Reading a nanobody's interface with thioredoxin

The surface this nanobody covers takes in a helix bearing acidic side chains, the loop that follows it, and a largely hydrophobic strand. It belongs to a thioredoxin from Aculeata. Every structure and every effect on binding described here is a computational prediction, and none has been measured.

Target sequence: MNGTVPVIVNFHADWCDPCKILTPKLIELIEPMDKLDLAIIDVEENPELVHVFEVKAVPAVIAISNGLVVDKFIGLVNNEMIENLIQKLIHEGPMNTENNKS

Starting nanobody: QVQLVESGGGLVQAGGSLRLSCAASGFTSSIKAMAWYRQAPGKEREWVAAIFTSDGRTRYADSVKGRFTISRDNAKNTVYLQMNSLKPEDTAVYYCNVRALSRSGWLPRYWGQGTQVTVSA

Predicted complex (target, then binder):
């Protein structure tokens, strides 16, 4: 994994109806932000990651910046939380310095 | 092998139109978003427009709203950018960008090589 950009990790499952709304919304929100990565992790196919990140419910969103978990939302994730998380990541990521020069 | 091939760039007078195409091939997993970015000399690459494959929704940067239209041919995995009322400020290399879900769960960006658009006064 390239550690130079922040990563949003979305945990989901096919049986998770709220995930079906959240995951497409994440893709739409991050699309103009070419300095963020997104991982979309099926919890049934990735039990090791579920264990490592202690994902006890879906949907879940975990933000990683500079190799460190900087936010973690398990079970209760809404659009406002996601938008706030994205703003936090673009202001704290090392790749954001050029965007701050405007 | 994943491949994105842009075409349709060129030289055009201000007020004119161009249509860019991007053919996406070699994707074995689901494409989630197709987009256009552009980069003028000495400037950062900027997002222009996107289309999302789940519902066909489109989004545009404020600078191009009402002048540019993104569309997709689902059968060919081809995305288009219809550029109308072109201005000298639209001069840039235009890059196709695709996000596709990998087997490991990542949603990486794939970039084309770019096509030059030059708008003369």
């Amino acid at each position: 994994m390239n550690g130079t950009v922040p990563v949003i990790v979305n945990f989901h499952a096919d049986w998770c109806d709220p995930c079906k709304i959240l995951t497409p919304k994440l893709i739409e929100l991050i699309e103009p932000m070419d300095k963020l990565d997104l991982a979309i992790i099926d919890v049934e196919e990735n039990p090791e990651l579920v264990h490592v990140f202690e994902v006890k419910a879906v949907p879940a969103v975990i933000a990683i910046s500079n190799g460190l978990v900087v936010d973690k939302f398990i079970g209760l994730v809404n659009n406002e939380m996601i938008e706030n998380l994205i703003q936090k990541l673009i202001h704290e990521g090392p790749m954001n310095t050029e965007n701050n020069k405007s | 092998q994943v491949q994105l091939v842009e075409s349709g760039g060129g030289l055009v007078q201000a007020g004119g139109s161009l249509r860019l195409s991007c053919a996406a091939s070699g994707f074995t997993s689901s494409i989630k978003a197709m987009a256009w970015y552009r980069q003028a000399p000495g400037k950062e690459r900027e997002w222009v427009a996107a289309i999302f494959t789940s519902d066909g929704r489109t989004r545009y940067a404020d600078s191009v709203k009402g002048r540019f239209t993104i569309s997709r041919d689902n059968a060919k995995n081809t995305v288009y950018l219809q550029m109308n009322s072109l201005k000298p400020e639209d001069t840039a290399v235009y890059y196709c960008n695709v996000r596709a879900l990998s087997r490991s769960g990542w949603l990486p960006r794939y970039w084309g090589q770019g096509t030059q658009v030059t708008v003369s006064a």

Residues are numbered sequentially along each chain, without an antibody numbering scheme. At the start, the binder's CDR1 and CDR2 loops face the target's helix around Ile27, Glu28 and Glu31, while CDR3 reaches the strand from Asp37 to Ile40. Each design makes its replacements in the best design so far and is compared with it.

Is there any binding penalty from P108S? Prediction: none, and it brings a bonus. Neither proline nor serine at this CDR3 position keeps a steady contact with the target, but the binder's framework Tyr37 gains a hydrogen bond to the target's Glu31. The benefit may be indirect, with the loop settling differently once the rigid proline is gone. Ser108 is carried forward.

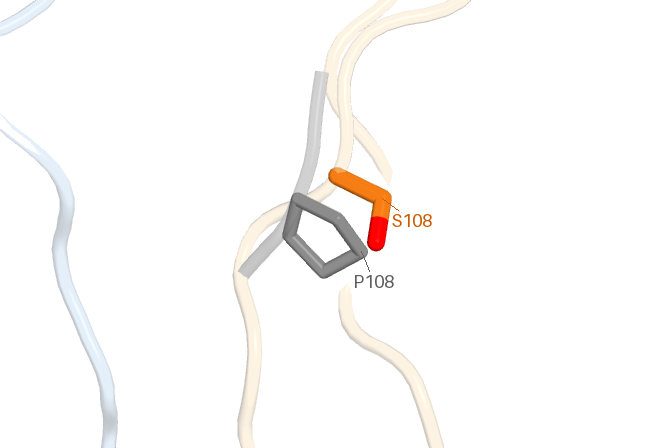
P108S is shown with the old side chain gray and the new one orange; target residues, blue in these close-ups, are too distant to be drawn here. Only one of the repeated predictions is pictured each time, with dashes for its possible hydrogen bonds; only those that persist from model to model count as bonds in the text.

Is F52G beneficial, detrimental or neutral? Prediction: strongly detrimental. The binder's Phe52, in CDR2, lies against Ile27, Glu28 and Glu31 of the target helix. With glycine there, the nanobody cannot be placed reliably on the target, which suggests that the ring is a major support. Phe52 stays.

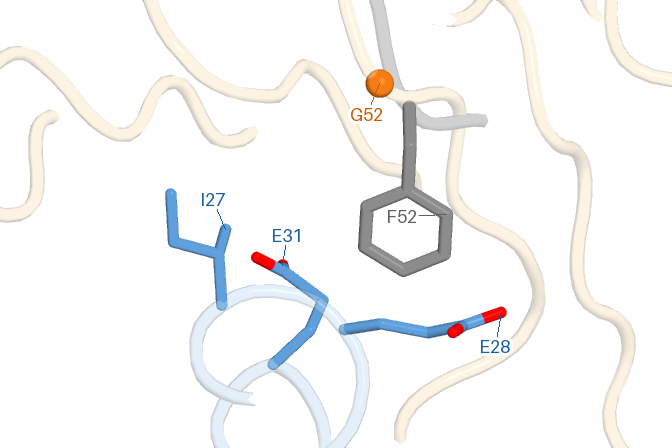
F52G is shown beside the target's Ile27, Glu28 and Glu31.

Does D55N sacrifice binding strength? Prediction: no, strength is about the same. Asp55 in CDR2 makes no lasting contact, whereas the uncharged asparagine forms a hydrogen bond with the target's Glu28. A bond at an exposed site may do little more than replace one to water. The replacement is not kept.

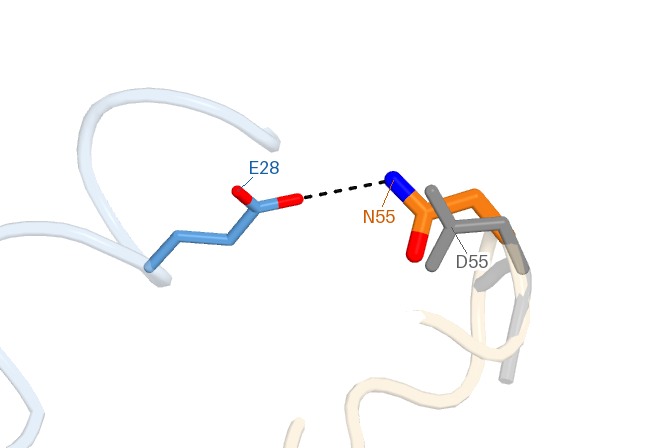
D55N is shown with the target's Glu28.

Could R109Q boost affinity for the target? Prediction: no, binding likely stays level. Arg109 in CDR3 hydrogen-bonds to the target backbone at Glu31 and Met33. Glutamine instead rests against the target's Asp34 and bonds to its backbone. The binder's Tyr37 loses its bond to Glu31, while Tyr37, Trp47 and Arg99 gain packing nearby. These exchanges seem to cancel, and Arg109 remains.

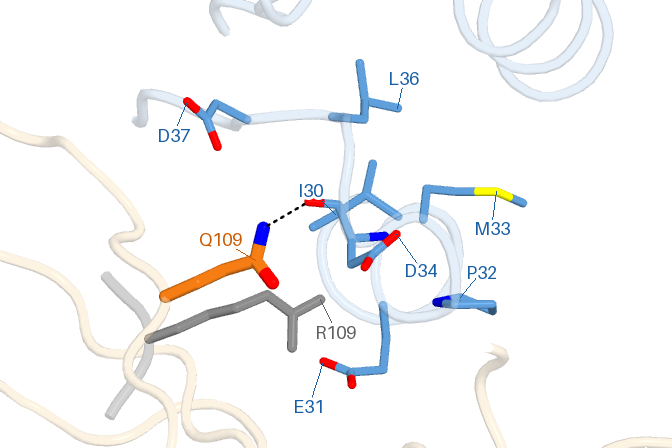
R109Q is shown with the target stretch that includes Glu31, Met33 and Asp34.

Does K32W carry a binding penalty? Prediction: yes, a large one. Lys32 in CDR1 leans on the target's Ile27. Tryptophan keeps that contact and also reaches Pro24, but the binder's Asp55 now sits near the like-charged Glu28 of the target. The bulky ring may shift the neighboring loops unfavorably, although the contacts hardly explain so large a loss. Lys32 stays.

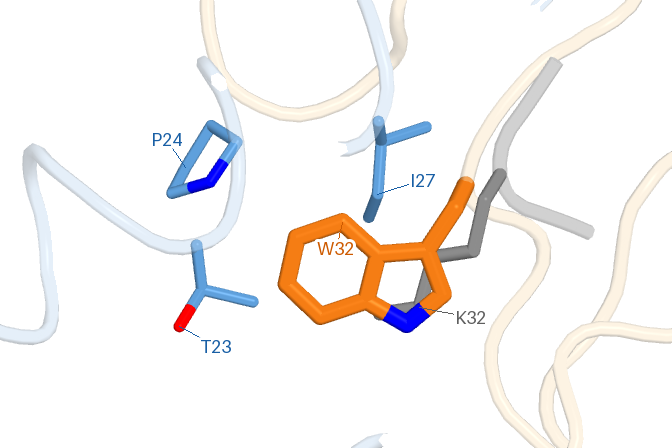
K32W is shown near the target's Thr23, Pro24 and Ile27.

Which label fits R59L: beneficial, detrimental or neutral? Prediction: detrimental. Arg59 in CDR2 lies against the target's Glu28, which leucine only grazes, and the bond from the binder's Tyr37 to Glu31 disappears. A long, positively charged side chain plausibly suits this acidic spot better than a shorter hydrophobic one. Leucine is not adopted.

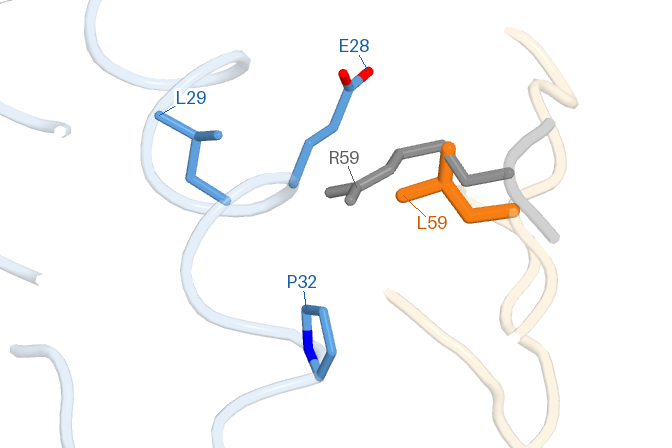
R59L is shown near the target's Glu28, Leu29 and Pro32.

Does R59H give up binding strength? Prediction: yes, strength is lost. Histidine still touches the target's Glu28, as arginine does, but the binder's Asp55 comes close to that same acid, and its Trp106 loses contact with the target's Asp37. Histidine is mostly uncharged at neutral pH, so contact without arginine's charge and reach may be insufficient. Arg59 is retained.

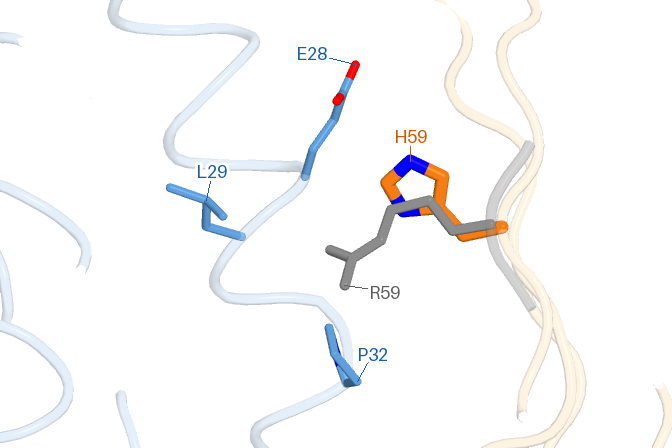
R59H is shown alongside the target's Glu28, Leu29 and Pro32.

Could R59T+R109Y strengthen binding? Prediction: no, it likely weakens binding greatly. The pair removes the binder arginine that touches the target's Glu28 and the one that bonds to the backbone of Glu31 and Met33, and no dependable complex emerges. The other results at position 59 make threonine a suspect, but the two effects cannot be separated. Neither replacement is kept.

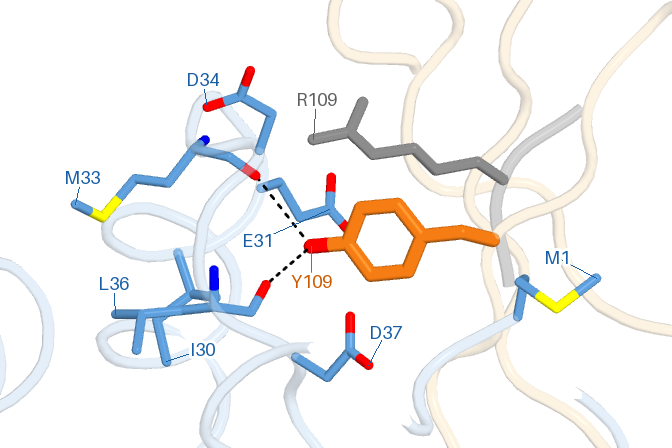
R109Y is shown near the target's Glu31, Met33, Asp34 and Asp37.

Is there a binding cost to G105E? Prediction: yes, there is a penalty. Gly105 in CDR3 forms a backbone-to-backbone hydrogen bond with Ile40 of the target strand. Glutamate preserves it and adds contact with Ile41, while the binder's Trp106 gains contact with Met1. However, the new carboxylate lies near the target's Glu45, and repulsion probably outweighs the added packing. Glutamate is set aside.

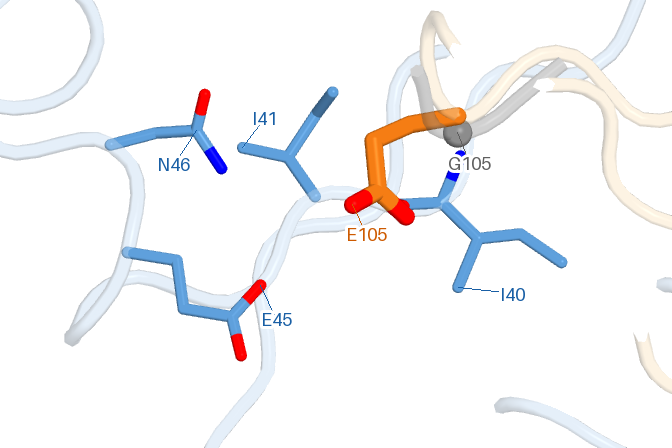
G105E is shown with the target's Ile40, Ile41, Glu45 and Asn46.

Would you call F52W+S54G beneficial, detrimental or neutral? Prediction: strongly detrimental. In CDR2, tryptophan keeps phenylalanine's contacts with the target's Glu28 and Glu31 but loses Ile27, and glycine gives up serine's faint touch on Pro24. The binder's Tyr37 loses its bond to Glu31, and CDR3 trades several contacts along the strand. An oversized ring or a looser backbone could be responsible, and this design cannot tell us which. Both are dropped.

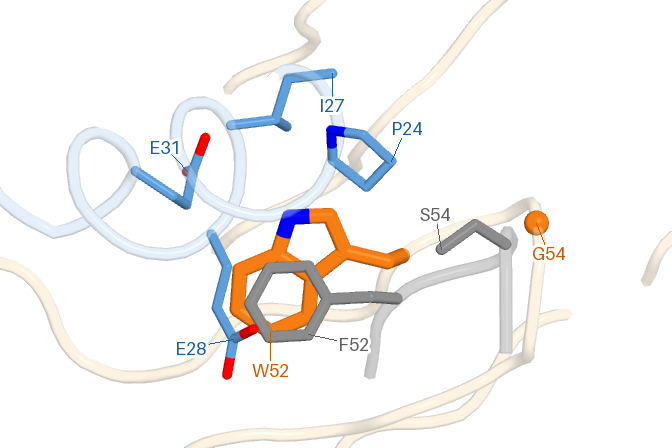
F52W+S54G is shown against the target's Pro24, Ile27, Glu28 and Glu31.

Does R59Y sacrifice binding strength? Prediction: yes, a great deal. Where the binder's arginine meets the target's Glu28, tyrosine leaves the model without a trustworthy arrangement, so there are no new contacts to interpret. Every replacement tried at this position removes the full positive charge and shortens the reach, consistent with a preference for arginine, which stays.

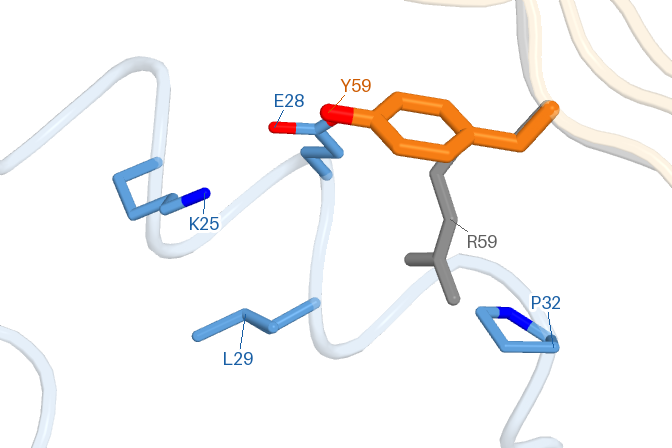
R59Y, laid onto the earlier design's pose, is shown near the target's Lys25, Glu28, Leu29 and Pro32.

Could L101F raise affinity? Prediction: no, it likely lowers it. Both leucine and phenylalanine at this CDR3 position rest on the target's Ile40, so the larger ring finds no new partner. Meanwhile the binder's Trp106 loses contact with the target's Asp37, perhaps because the extra bulk nudges the loop. Leu101 is retained.

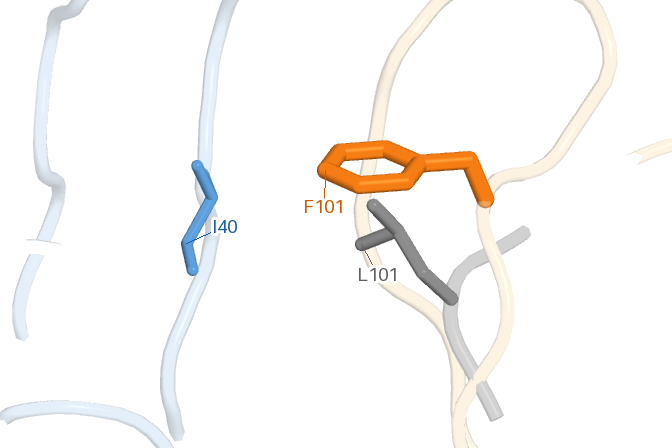
L101F is shown next to the target's Ile40.

Is there any binding penalty from S54A+G105F? Prediction: none, and binding improves. In CDR2, alanine settles against the target's Pro24, which serine only brushes. In CDR3, phenylalanine keeps glycine's backbone bond to the target's Ile40 and adds packing on Ile41 and Leu49. The binder's Trp106 also gains contact with Met1 and Leu38, and its Leu107 with Ile40.

Both replacements put nonpolar groups against nonpolar surface, and phenylalanine reaches Ile41 without the charge that glutamate brings. Either or both could account for the gain, and they are carried forward together.

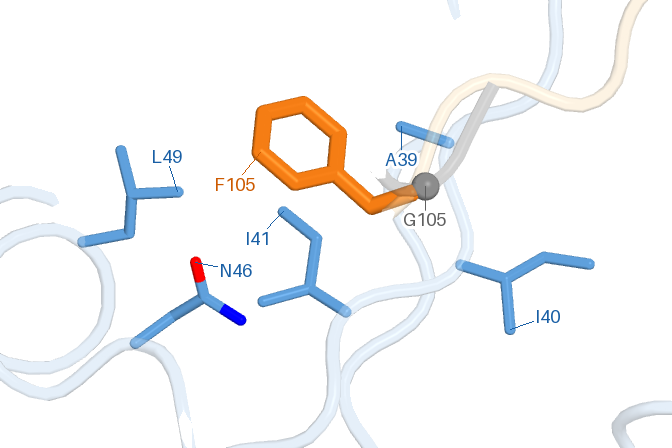
G105F is shown with the target's Ala39, Ile40, Ile41, Asn46 and Leu49.

How would you label A33L+R99H: beneficial, detrimental or neutral? Prediction: strongly detrimental. Ala33 in CDR1 just skims the target's Ile27 and Glu31, while Arg99 in CDR3 forms a salt bridge with Glu31. With both replaced, no convincing complex is found. Leucine may crowd the helix, histidine may fail to stand in for arginine, or both. The pair is discarded.

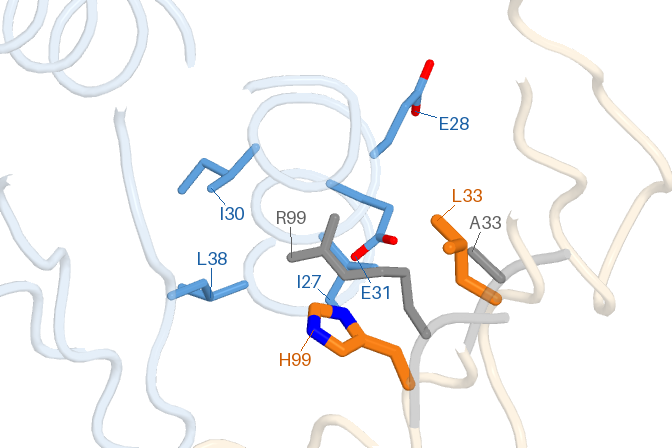
A33L+R99H is shown near the target's Ile27, Glu28, Ile30 and Glu31.

Does F52Y cost binding strength? Prediction: no, strength improves. Tyrosine gives up phenylalanine's contact with the target's Ile27 but still covers Glu28 and Glu31, and it adds a hydrogen bond to Glu31. The binder's framework Trp47 now bonds to Glu31 too. Its Arg99 and Arg109 lose their salt bridges to that residue, with Arg99 turning to the backbone of Ile30 and Glu31, and its Leu107 loses contact with Ile40.

The likely advantage is a ring of nearly the same size with a hydroxyl to offer the glutamate, a combination that neither glycine nor tryptophan provides. Tyr52 is carried forward.

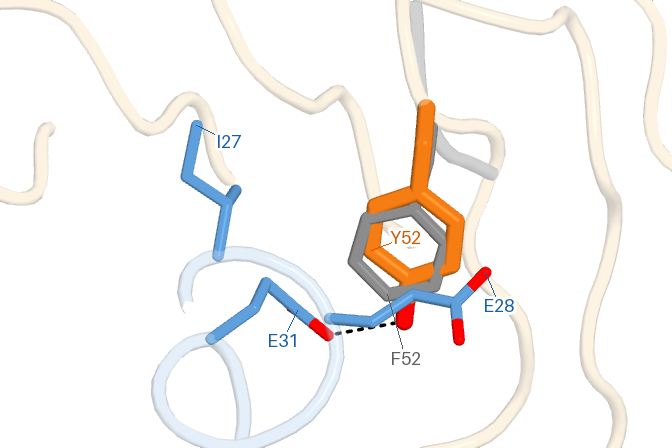
F52Y is shown with the target's Ile27, Glu28 and Glu31.

Could R109G boost affinity? Prediction: no, binding likely stays level. Arg109 now bonds to the backbone of the target's Met33, whereas glycine makes no stable contact, and the binder's Arg99 loses its bond to the Ile30 backbone. As with glutamine, the outcome suggests that this arginine contributes little. The replacement is not adopted.

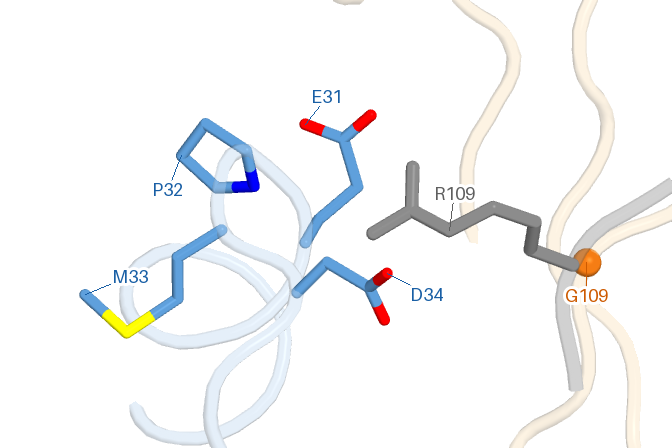
R109G is shown beside the target's Glu31, Pro32, Met33 and Asp34.

The best design overall carries F52Y+S54A+P108S+G105F. It is predicted to bind far better than the starting nanobody, and its interface is modelled with confidence.

Final nanobody: QVQLVESGGGLVQAGGSLRLSCAASGFTSSIKAMAWYRQAPGKEREWVAAIYTADGRTRYADSVKGRFTISRDNAKNTVYLQMNSLKPEDTAVYYCNVRALSRSFWLSRYWGQGTQVTVSA

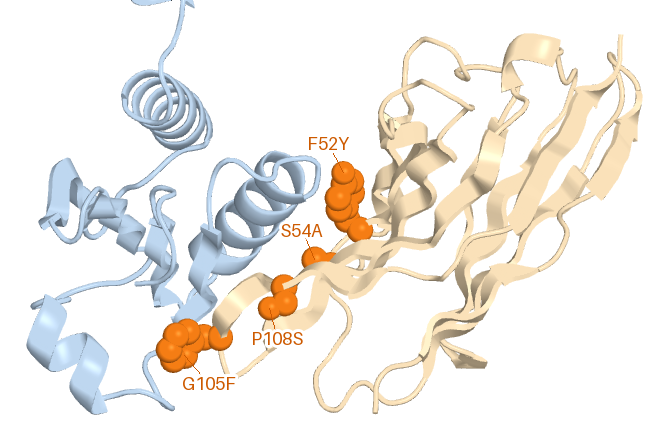
The final complex is shown with the target pale blue, the binder pale orange, and the side chains that differ from the start as orange spheres.

What does this target want from a binder? Along its helix, the predictions favor an aromatic ring at binder position 52, preferably tyrosine, with Trp47 and Arg99 also gathered around the target's Glu31. They favor keeping Lys32 against Ile27 and Arg59 near Glu28, where the binder's Arg57 forms a salt bridge. Along the strand, the favored design pairs its CDR3 backbone with the target's Leu38 and Ile40 and covers the hydrophobic surface with Leu101, Phe105, Trp106 and Leu107. Phe105 is supported only in combination with Ala54, while Ser108 appears to help indirectly.

The predictions argue against removing the ring at binder position 52, placing tryptophan at 32 or phenylalanine at 101, replacing Arg59, or putting an acid at 105 near the target's Glu45. They also disfavor F52W+S54G, R59T+R109Y and A33L+R99H as pairs. Position 55 tolerates asparagine and position 109 tolerates glutamine or glycine, with no predicted gain.